Mutating an antibody Fv against Pcc1

The target was the transcription factor Pcc1 from Methanomicrobia, or possibly one domain of it. The site covered its N-terminal strand, neighbouring strands and loops, and a hydrophobic helical patch.

Target sequence: MRGRAEIIFELPDSEVVLNALKPELDDDLHRGRVEIRAANNGLLLTVEGDDVVSLRAALNTWLRLVRICVEMIEI

Starting Fv: VH: QVQLVQSGAEVKETGESLNISCKVSGNSSTNYWISWVRQMPGNGLEWMGRIYFSVGVTNYRPSFQGHVTISADKSTSTAYLQWRSLKASDTAMYYCARSRPLRFGLIVLRYTFDIWGQGTMVTVSS VL: EIVMTQSPLTLPVTPGAPASISCRSSQSLLDFDGKNYLDWYLQKPGQSPQLLIYLASNRASGVPDRFSGSGSGTDFTLKISRVEAEDVGVYYCMQPFYDYDFGQGTRLEIK

Backbone model:
């Protein structure tokens, strides 16, 4: 059994946020489980998990990373 | 009542560019996906890719990545499917379809094609 | 990519008789929420596809109750209790999990 979640973030500095997140995307622990696509007005975060626990853990991790990047840009 | 209205039939030659459109009419938000679906003559349905209208992010089936471009103009409520250089194998009927969540929850999004355009026939001769 | 395999590919049916169409997926369509994410679409001659069934067994709005869907995991069935002339067309199953993979279609014909 597997799960997949898609989250749309509406934000103006999407490419800057994506560039800040790129090092985490290349991590072996996240490889193939997480994808981020950027467009002019936001981001699409896609997360996959083998069960609800792993999916929730991945979602919580990536939501926190996106939040941190957005807050750092505001500074 | 939401409707998807596509541009008219096209007859083209190989190597030409083409842009076909899918206009969303009716009282609708921009928080949905528009997908493009190909049906080659005598064949079944094949999903090509999609765009999320409010943000503009796209996903493509890998076999179509780089061959077509999907875009949207939020101000005119229109999605587009564009080829830079048509091939004879691009001869097909092209549908746009709206994707809405089957179940709306905190972490789970699955989609169904609840509204379809009328189709745009594209004929490419060599 | 999930391979969706339908059978039969052509289904001739006497008017008023039942019909059954099978769809098998190469991977389970059962999500960890306990639901099977499998759609059925009908494309009548000369028309766009239309949604018939979602979540394996739920009829879309306006779909007659002679249509029913069932199955779980990798094996799904669409049944028509009494085939009518207006049911002629091509039936497609589709999975919305990753990309959108359609079955190859089943052509329902009146004989």
């Amino acid at each position: 059994m597997r799960g997949r979640a898609e989250i749309i973030f509406e934000l103006p500095d999407s490419e800057v946020v994506l560039n800040a997140l790129k090092p985490e995307l290349d991590d072996d622990l996240h490889r193939g489980r997480v994808e981020i696509r950027a467009a002019n007005n936001g981001l699409l975060l896609t997360v996959e998990g083998d069960d609800v626990v792993s999916l929730r853990a991945a979602l919580n991790t990536w939501l926190r990373l996106v939040r941190i990047c957005v807050e750092m840009i505001e500074i | 009542q939401v409707q998807l209205v596509q541009s008219g039939a096209e007859v083209k030659e190989t190597g030409e560019s083409l842009n076909i459109s899918c206009k969303v009419s009716g009282n609708s938000s921009t928080n949905y996906w528009i997908s493009w679906v190909r049906q080659m003559p005598g064949n079944g349905l094949e999903w090509m890719g999609r765009i999320y209208f409010s943000v503009g992010v796209t996903n493509y089936r890998p076999s179509f990545q780089g061959h077509v471009t999907i875009s949207a103009d939020k101000s005119t409520s229109t999605a587009y499917l564009q080829w830079r250089s048509l091939k004879a194998s691009d001869t097909a009927m092209y549908y746009c379809a709206r994707s809405r969540p089957l179940r709306f929850g905190l972490i789970v999004l699955r989609y169904t094609f609840d509204i379809w355009g009328q189709g745009t026939m594209v004929t490419v001769s060599s | 990519e999930i391979v969706m395999t339908q059978s039969p590919l052509t289904l001739p049916v006497t008017p008023g008789a039942p019909a059954s169409i099978s769809c098998r997926s190469s991977q389970s369509l059962l999500d960890f929420d306990g639901k099977n994410y499998l759609d059925w679409y009908l494309q009548k001659p000369g028309q766009s596809p239309q949604l018939l069934i979602y979540l394996a067994s739920n009829r879309a709005s306006g779909v007659p109750d002679r249509f029913s869907g069932s199955g779980s995991g990798t094996d799904f069935t669409l049944k028509i209790s009494r085939v009518e002339a207006e049911d002629v067309g091509v039936y497609y199953c589709m999975q919305p999990f990753y990309d959108y993979d359609f079955g190859q279609g089943t052509r329902l014909e009146i004989k």

All structures and binding effects here were computed rather than measured, and may be mistaken. Binder residues are labelled HC (heavy chain) or LC (light chain), unlabelled residues belong to Pcc1, and numbering is sequential along each chain.

The first variant changed HC asparagine 31 to aspartate and LC tyrosine 98 to serine, and predicted affinity went up. The tyrosine had rested against Arg4, which the serine only grazed, while the aspartate put a negative charge near Glu10. These contacts did not explain the gain. The variant became the incumbent, the best design so far and the base for further mutations.

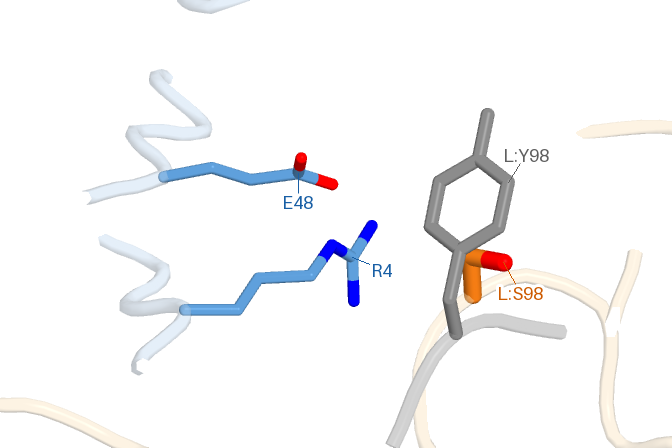
LC tyrosine 98 to serine, with the old side chain gray, the new one orange, and target Arg4 and Glu48 blue. The close-ups each come from a single predicted structure, whose polar contacts are dashed; the text goes by what most predictions agree on, which may be fewer bonds.

Mutating HC asparagine 59 to arginine, HC leucine 109 to arginine and LC aspartate 31 to asparagine badly impaired predicted binding. The complex could not be modelled reliably. HC Leu109 had lain against Ala5 and HC Asn59 near Arg37, so the arginines may have buried one charge and crowded another.

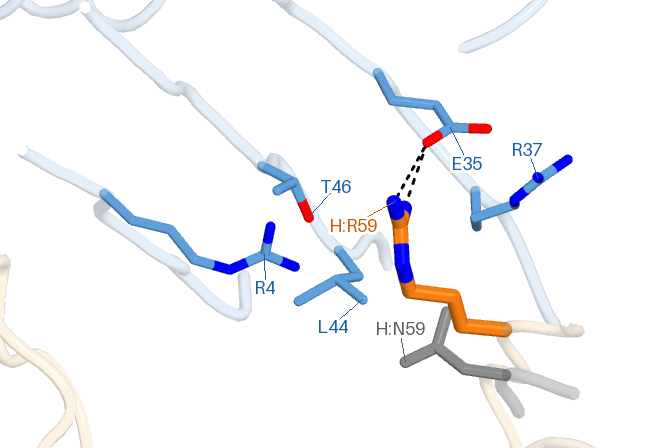
HC asparagine 59 to arginine, with target Glu35, Arg37 and Leu44.

In this binder, HC valine 57 to alanine, HC arginine 110 to tyrosine and LC phenylalanine 32 to isoleucine sharply reduced computed binding. No dependable pose emerged. The valine had covered Arg37, Ala39 and Leu44, the arginine had hydrogen-bonded to the Arg4 backbone, and the phenylalanine had met Gly3, Val52 and Leu55. Disturbing any of these could have mattered.

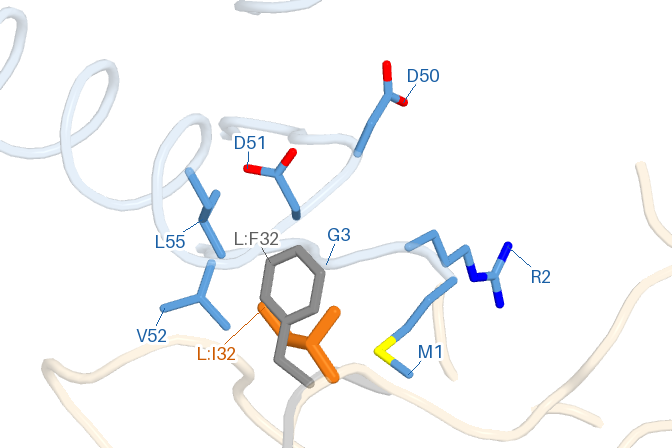
LC phenylalanine 32 to isoleucine, with target Gly3, Val52 and Leu55.

HC threonine 58 to alanine, HC tyrosine 111 to isoleucine and LC serine 98 to glutamate yielded a looser predicted binder. Its placement was uncertain. Isoleucine could not have kept the tyrosine's hydrogen bond to Glu6, but the cause was not isolated.

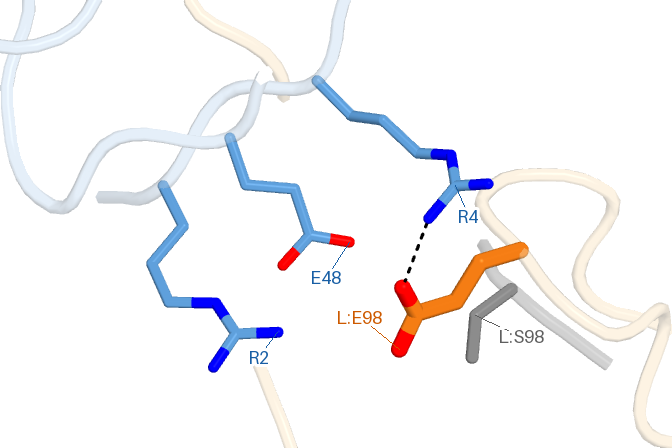
LC serine 98 to glutamate, with target Arg2, Arg4 and Glu48.

HC valine 57 to threonine with LC aspartate 31 to valine seemed to hurt modelled binding severely. There was no trustworthy pose to inspect. The aspartate had only skimmed the target's N-terminus, while threonine may have brought an unwelcome hydroxyl against Ala39 and Leu44.

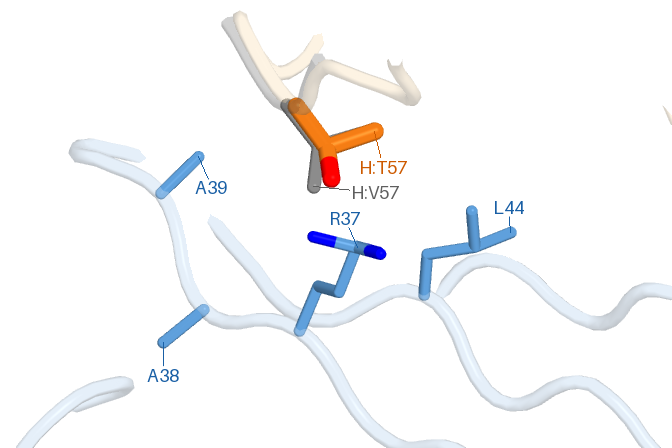
HC valine 57 to threonine, with target Arg37, Ala39 and Leu44.

Incorporating HC tyrosine 111 to serine, LC aspartate 31 to asparagine and LC proline 96 to leucine was predicted to boost affinity, giving a new incumbent. The tyrosine's bond to Glu6 disappeared, and LC position 96 still made no lasting contact. However, LC Asn31 hydrogen-bonded to the Arg4 backbone, plausibly because an amide can donate a bond where aspartate cannot. HC Leu106 and HC Ile107 also settled against helical Leu63 and Leu59. The earlier setback involving LC Asn31 therefore probably came from the accompanying arginines.

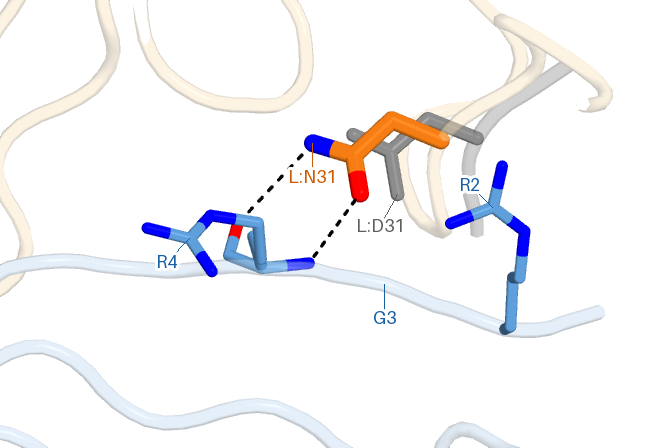
LC aspartate 31 to asparagine, with target Arg2, Gly3 and Arg4.

With HC arginine 110 to lysine and LC phenylalanine 97 to glutamate, predicted affinity went down. The arginine's salt bridge to Glu6 and the ring's packing across Arg2, Gly3 and Arg4 gave way to glancing contacts. The new packing on Leu59 and Leu63 was lost too.

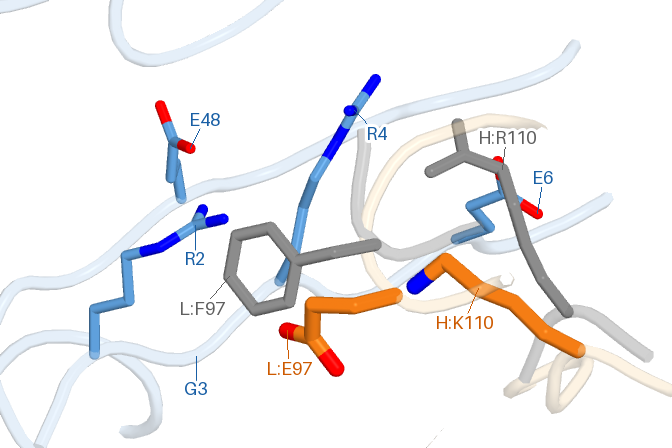
LC phenylalanine 97 to glutamate and HC arginine 110 to lysine, with target Arg2, Arg4 and Glu6.

HC asparagine 59 to phenylalanine with LC serine 98 to histidine greatly impaired predicted binding. The phenylalanine kept contact with Arg37 and added Leu44, and the histidine gained a hydrogen bond to Arg4, so the contacts did not account for the loss.

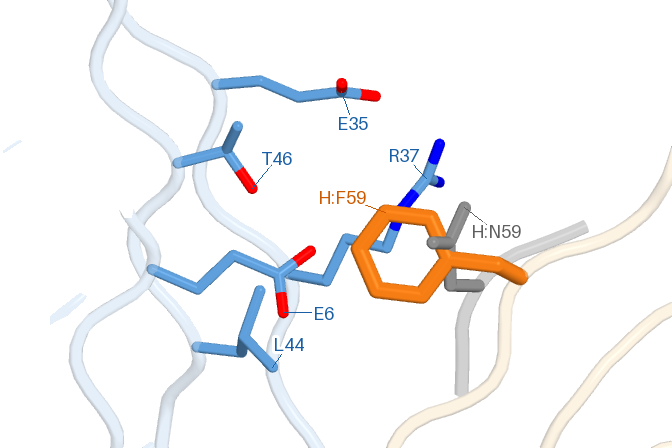
HC asparagine 59 to phenylalanine, with target Arg37 and Leu44.

In the same incumbent, HC arginine 103 to valine and LC phenylalanine 97 to glutamate reduced computed binding. The arginine had merely brushed Ile8, whereas the glutamate again gave up packing along Arg2 to Arg4. This stretch appeared to prefer a broad ring to a complementary charge, though the glutamate was never tried alone.

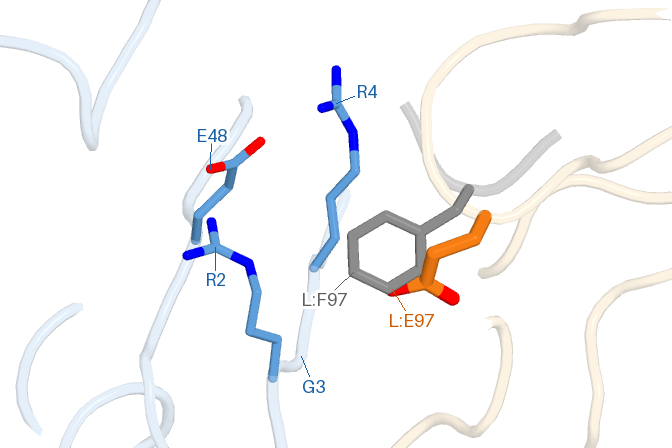
LC phenylalanine 97 to glutamate, with target Arg2, Gly3 and Arg4.

HC tryptophan 33 to phenylalanine, HC arginine 50 to lysine and LC serine 28 to histidine yielded a looser binder in the prediction. The lysine preserved the Glu6 salt bridge and the histidine the backbone hydrogen bond to Arg2. The smaller ring met Ile8 in place of Leu44, a possible source of the loss.

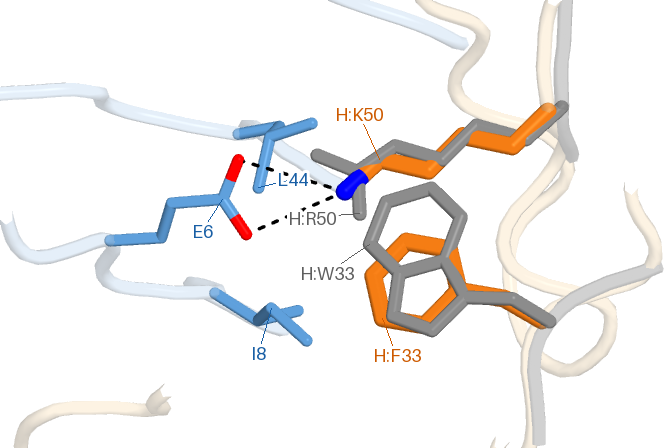
HC arginine 50 to lysine and HC tryptophan 33 to phenylalanine, with target Glu6, Ile8 and Leu44.

HC valine 108 to isoleucine with HC arginine 110 to tyrosine seemed to help modelled binding, and both were kept. Like valine, isoleucine paired its backbone with that of Glu6 and lay against Glu6 and Ile8, perhaps filling the space better. The tyrosine made no persistent contact, giving up a salt bridge to Glu6 but also removing a positive charge beside Arg4.

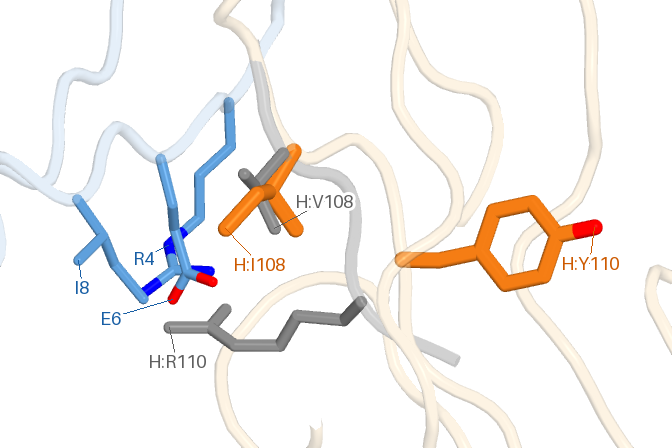
HC valine 108 to isoleucine and HC arginine 110 to tyrosine, with target Arg4, Glu6 and Ile8.

Incorporating HC arginine 50 to asparagine and HC isoleucine 108 to leucine was predicted to reduce affinity steeply. The short, neutral asparagine lost the Glu6 salt bridge. Leucine retained the backbone bond and the Ile8 contact but no longer packed against Glu6, so both mutations loosened the modelled hold on one residue.

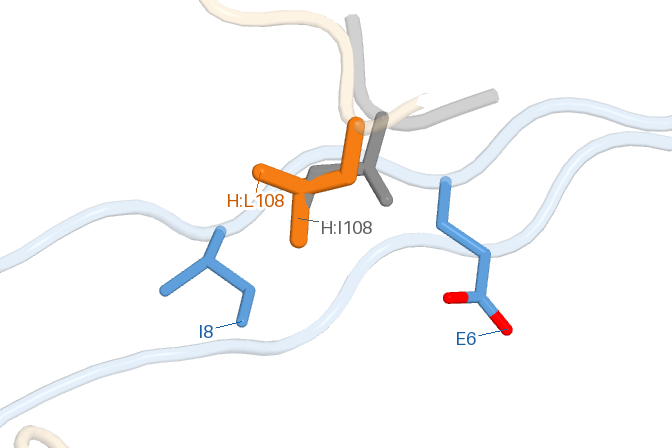
HC isoleucine 108 to leucine, with target Glu6 and Ile8.

For HC valine 57 to lysine, HC asparagine 59 to glutamine and LC phenylalanine 32 to tyrosine, predicted affinity fell a long way. The binding geometry was unresolved. Lysine may have repelled Arg37, where valine had sat, and a hydroxyl may have suited the Gly3 and Leu55 surface poorly.

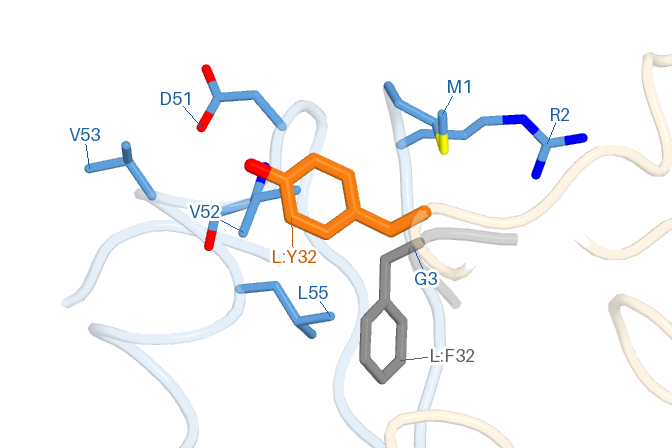
LC phenylalanine 32 to tyrosine, laid onto the incumbent's pose, with target Gly3, Val52 and Leu55.

HC isoleucine 108 to valine, LC asparagine 31 to alanine and LC serine 98 to tyrosine strongly impaired computed binding. Valine kept only its backbone bond to Glu6, and alanine lost the bond to the Arg4 backbone. The tyrosine reached Arg4 and Glu48, but LC Phe97 came off Gly3 and Arg4, suggesting that the adjacent rings competed for room.

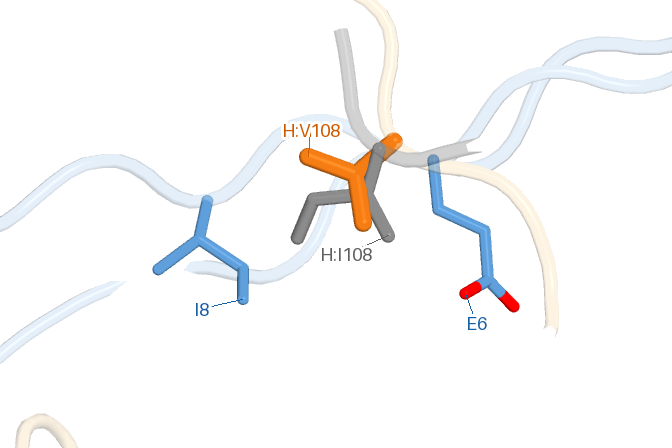
HC isoleucine 108 to valine, with target Glu6 and Ile8.

In this binder, HC threonine 58 to isoleucine and LC phenylalanine 32 to arginine greatly reduced predicted binding. The Fv could not be placed with confidence. The threonine had been marginal to the interface, so replacing the ring beside Leu55 with a charge seemed the likelier cause.

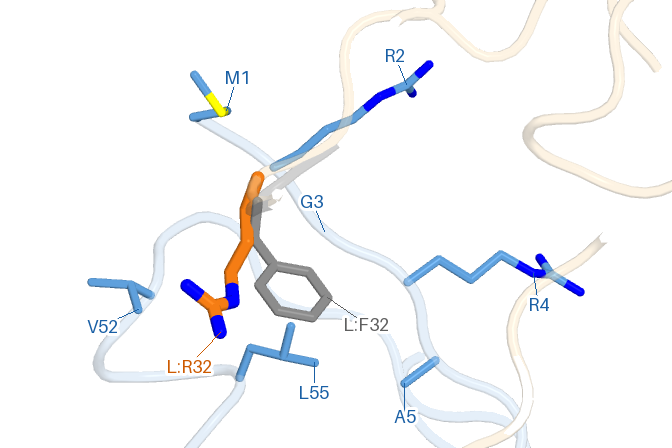
LC phenylalanine 32 to arginine, with target Gly3, Val52 and Leu55.

HC phenylalanine 53 to methionine with HC tyrosine 110 to asparagine yielded a tighter predicted binder, which became the incumbent. Neither residue at HC position 53 engaged the target steadily, and the asparagine only grazed Glu6, leaving the gain unexplained.

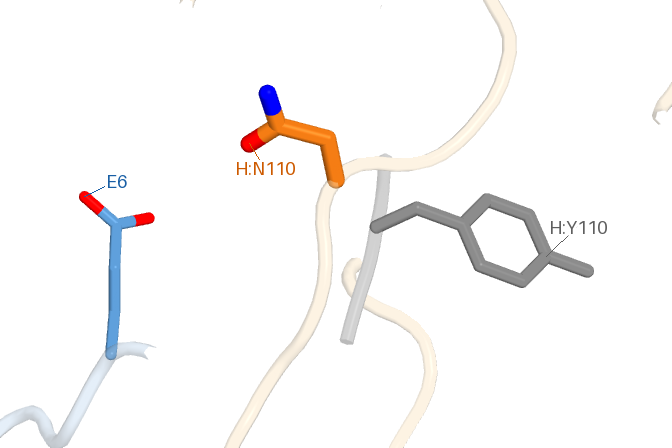
HC tyrosine 110 to asparagine, with target Glu6.

That variant was the best overall, predicted to bind far better than the start, with moderate confidence in its interface. It carried HC Asp31, Met53, Ile108, Asn110 and Ser111, and LC Asn31, Leu96 and Ser98.

Final Fv: VH: QVQLVQSGAEVKETGESLNISCKVSGNSSTDYWISWVRQMPGNGLEWMGRIYMSVGVTNYRPSFQGHVTISADKSTSTAYLQWRSLKASDTAMYYCARSRPLRFGLIILNSTFDIWGQGTMVTVSS VL: EIVMTQSPLTLPVTPGAPASISCRSSQSLLNFDGKNYLDWYLQKPGQSPQLLIYLASNRASGVPDRFSGSGSGTDFTLKISRVEAEDVGVYYCMQLFSDYDFGQGTRLEIK

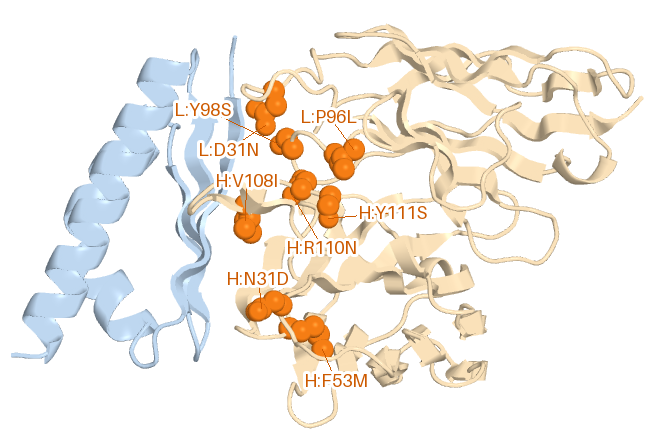
The final complex, with Pcc1 pale blue, the Fv pale orange and side chains that differ from the start as orange spheres.

The predictions favored a binder that followed the N-terminal strand of Pcc1 closely. That meant a ring at LC 97 across Arg2 to Arg4, an amide at LC 31 for the Arg4 backbone, and a small serine at LC 98. Further along, it meant a positive charge at HC 50 for Glu6, and isoleucine at HC 108 pairing with the strand and covering Ile8. Around these, the favored packing was hydrophobic: HC Trp33 and HC Val57 on Leu44, LC Phe32 on Leu55, and HC Leu106 and HC Ile107 on Leu63 and Leu59. Strong contacts from HC 110 and HC 111 appeared dispensable.

The predictions disfavored replacing HC Val57, LC Phe32 or LC Phe97, enlarging HC Asn59 or LC Ser98, and removing the charge at HC 50. Because every variant combined mutations, each of these preferences remained an inference.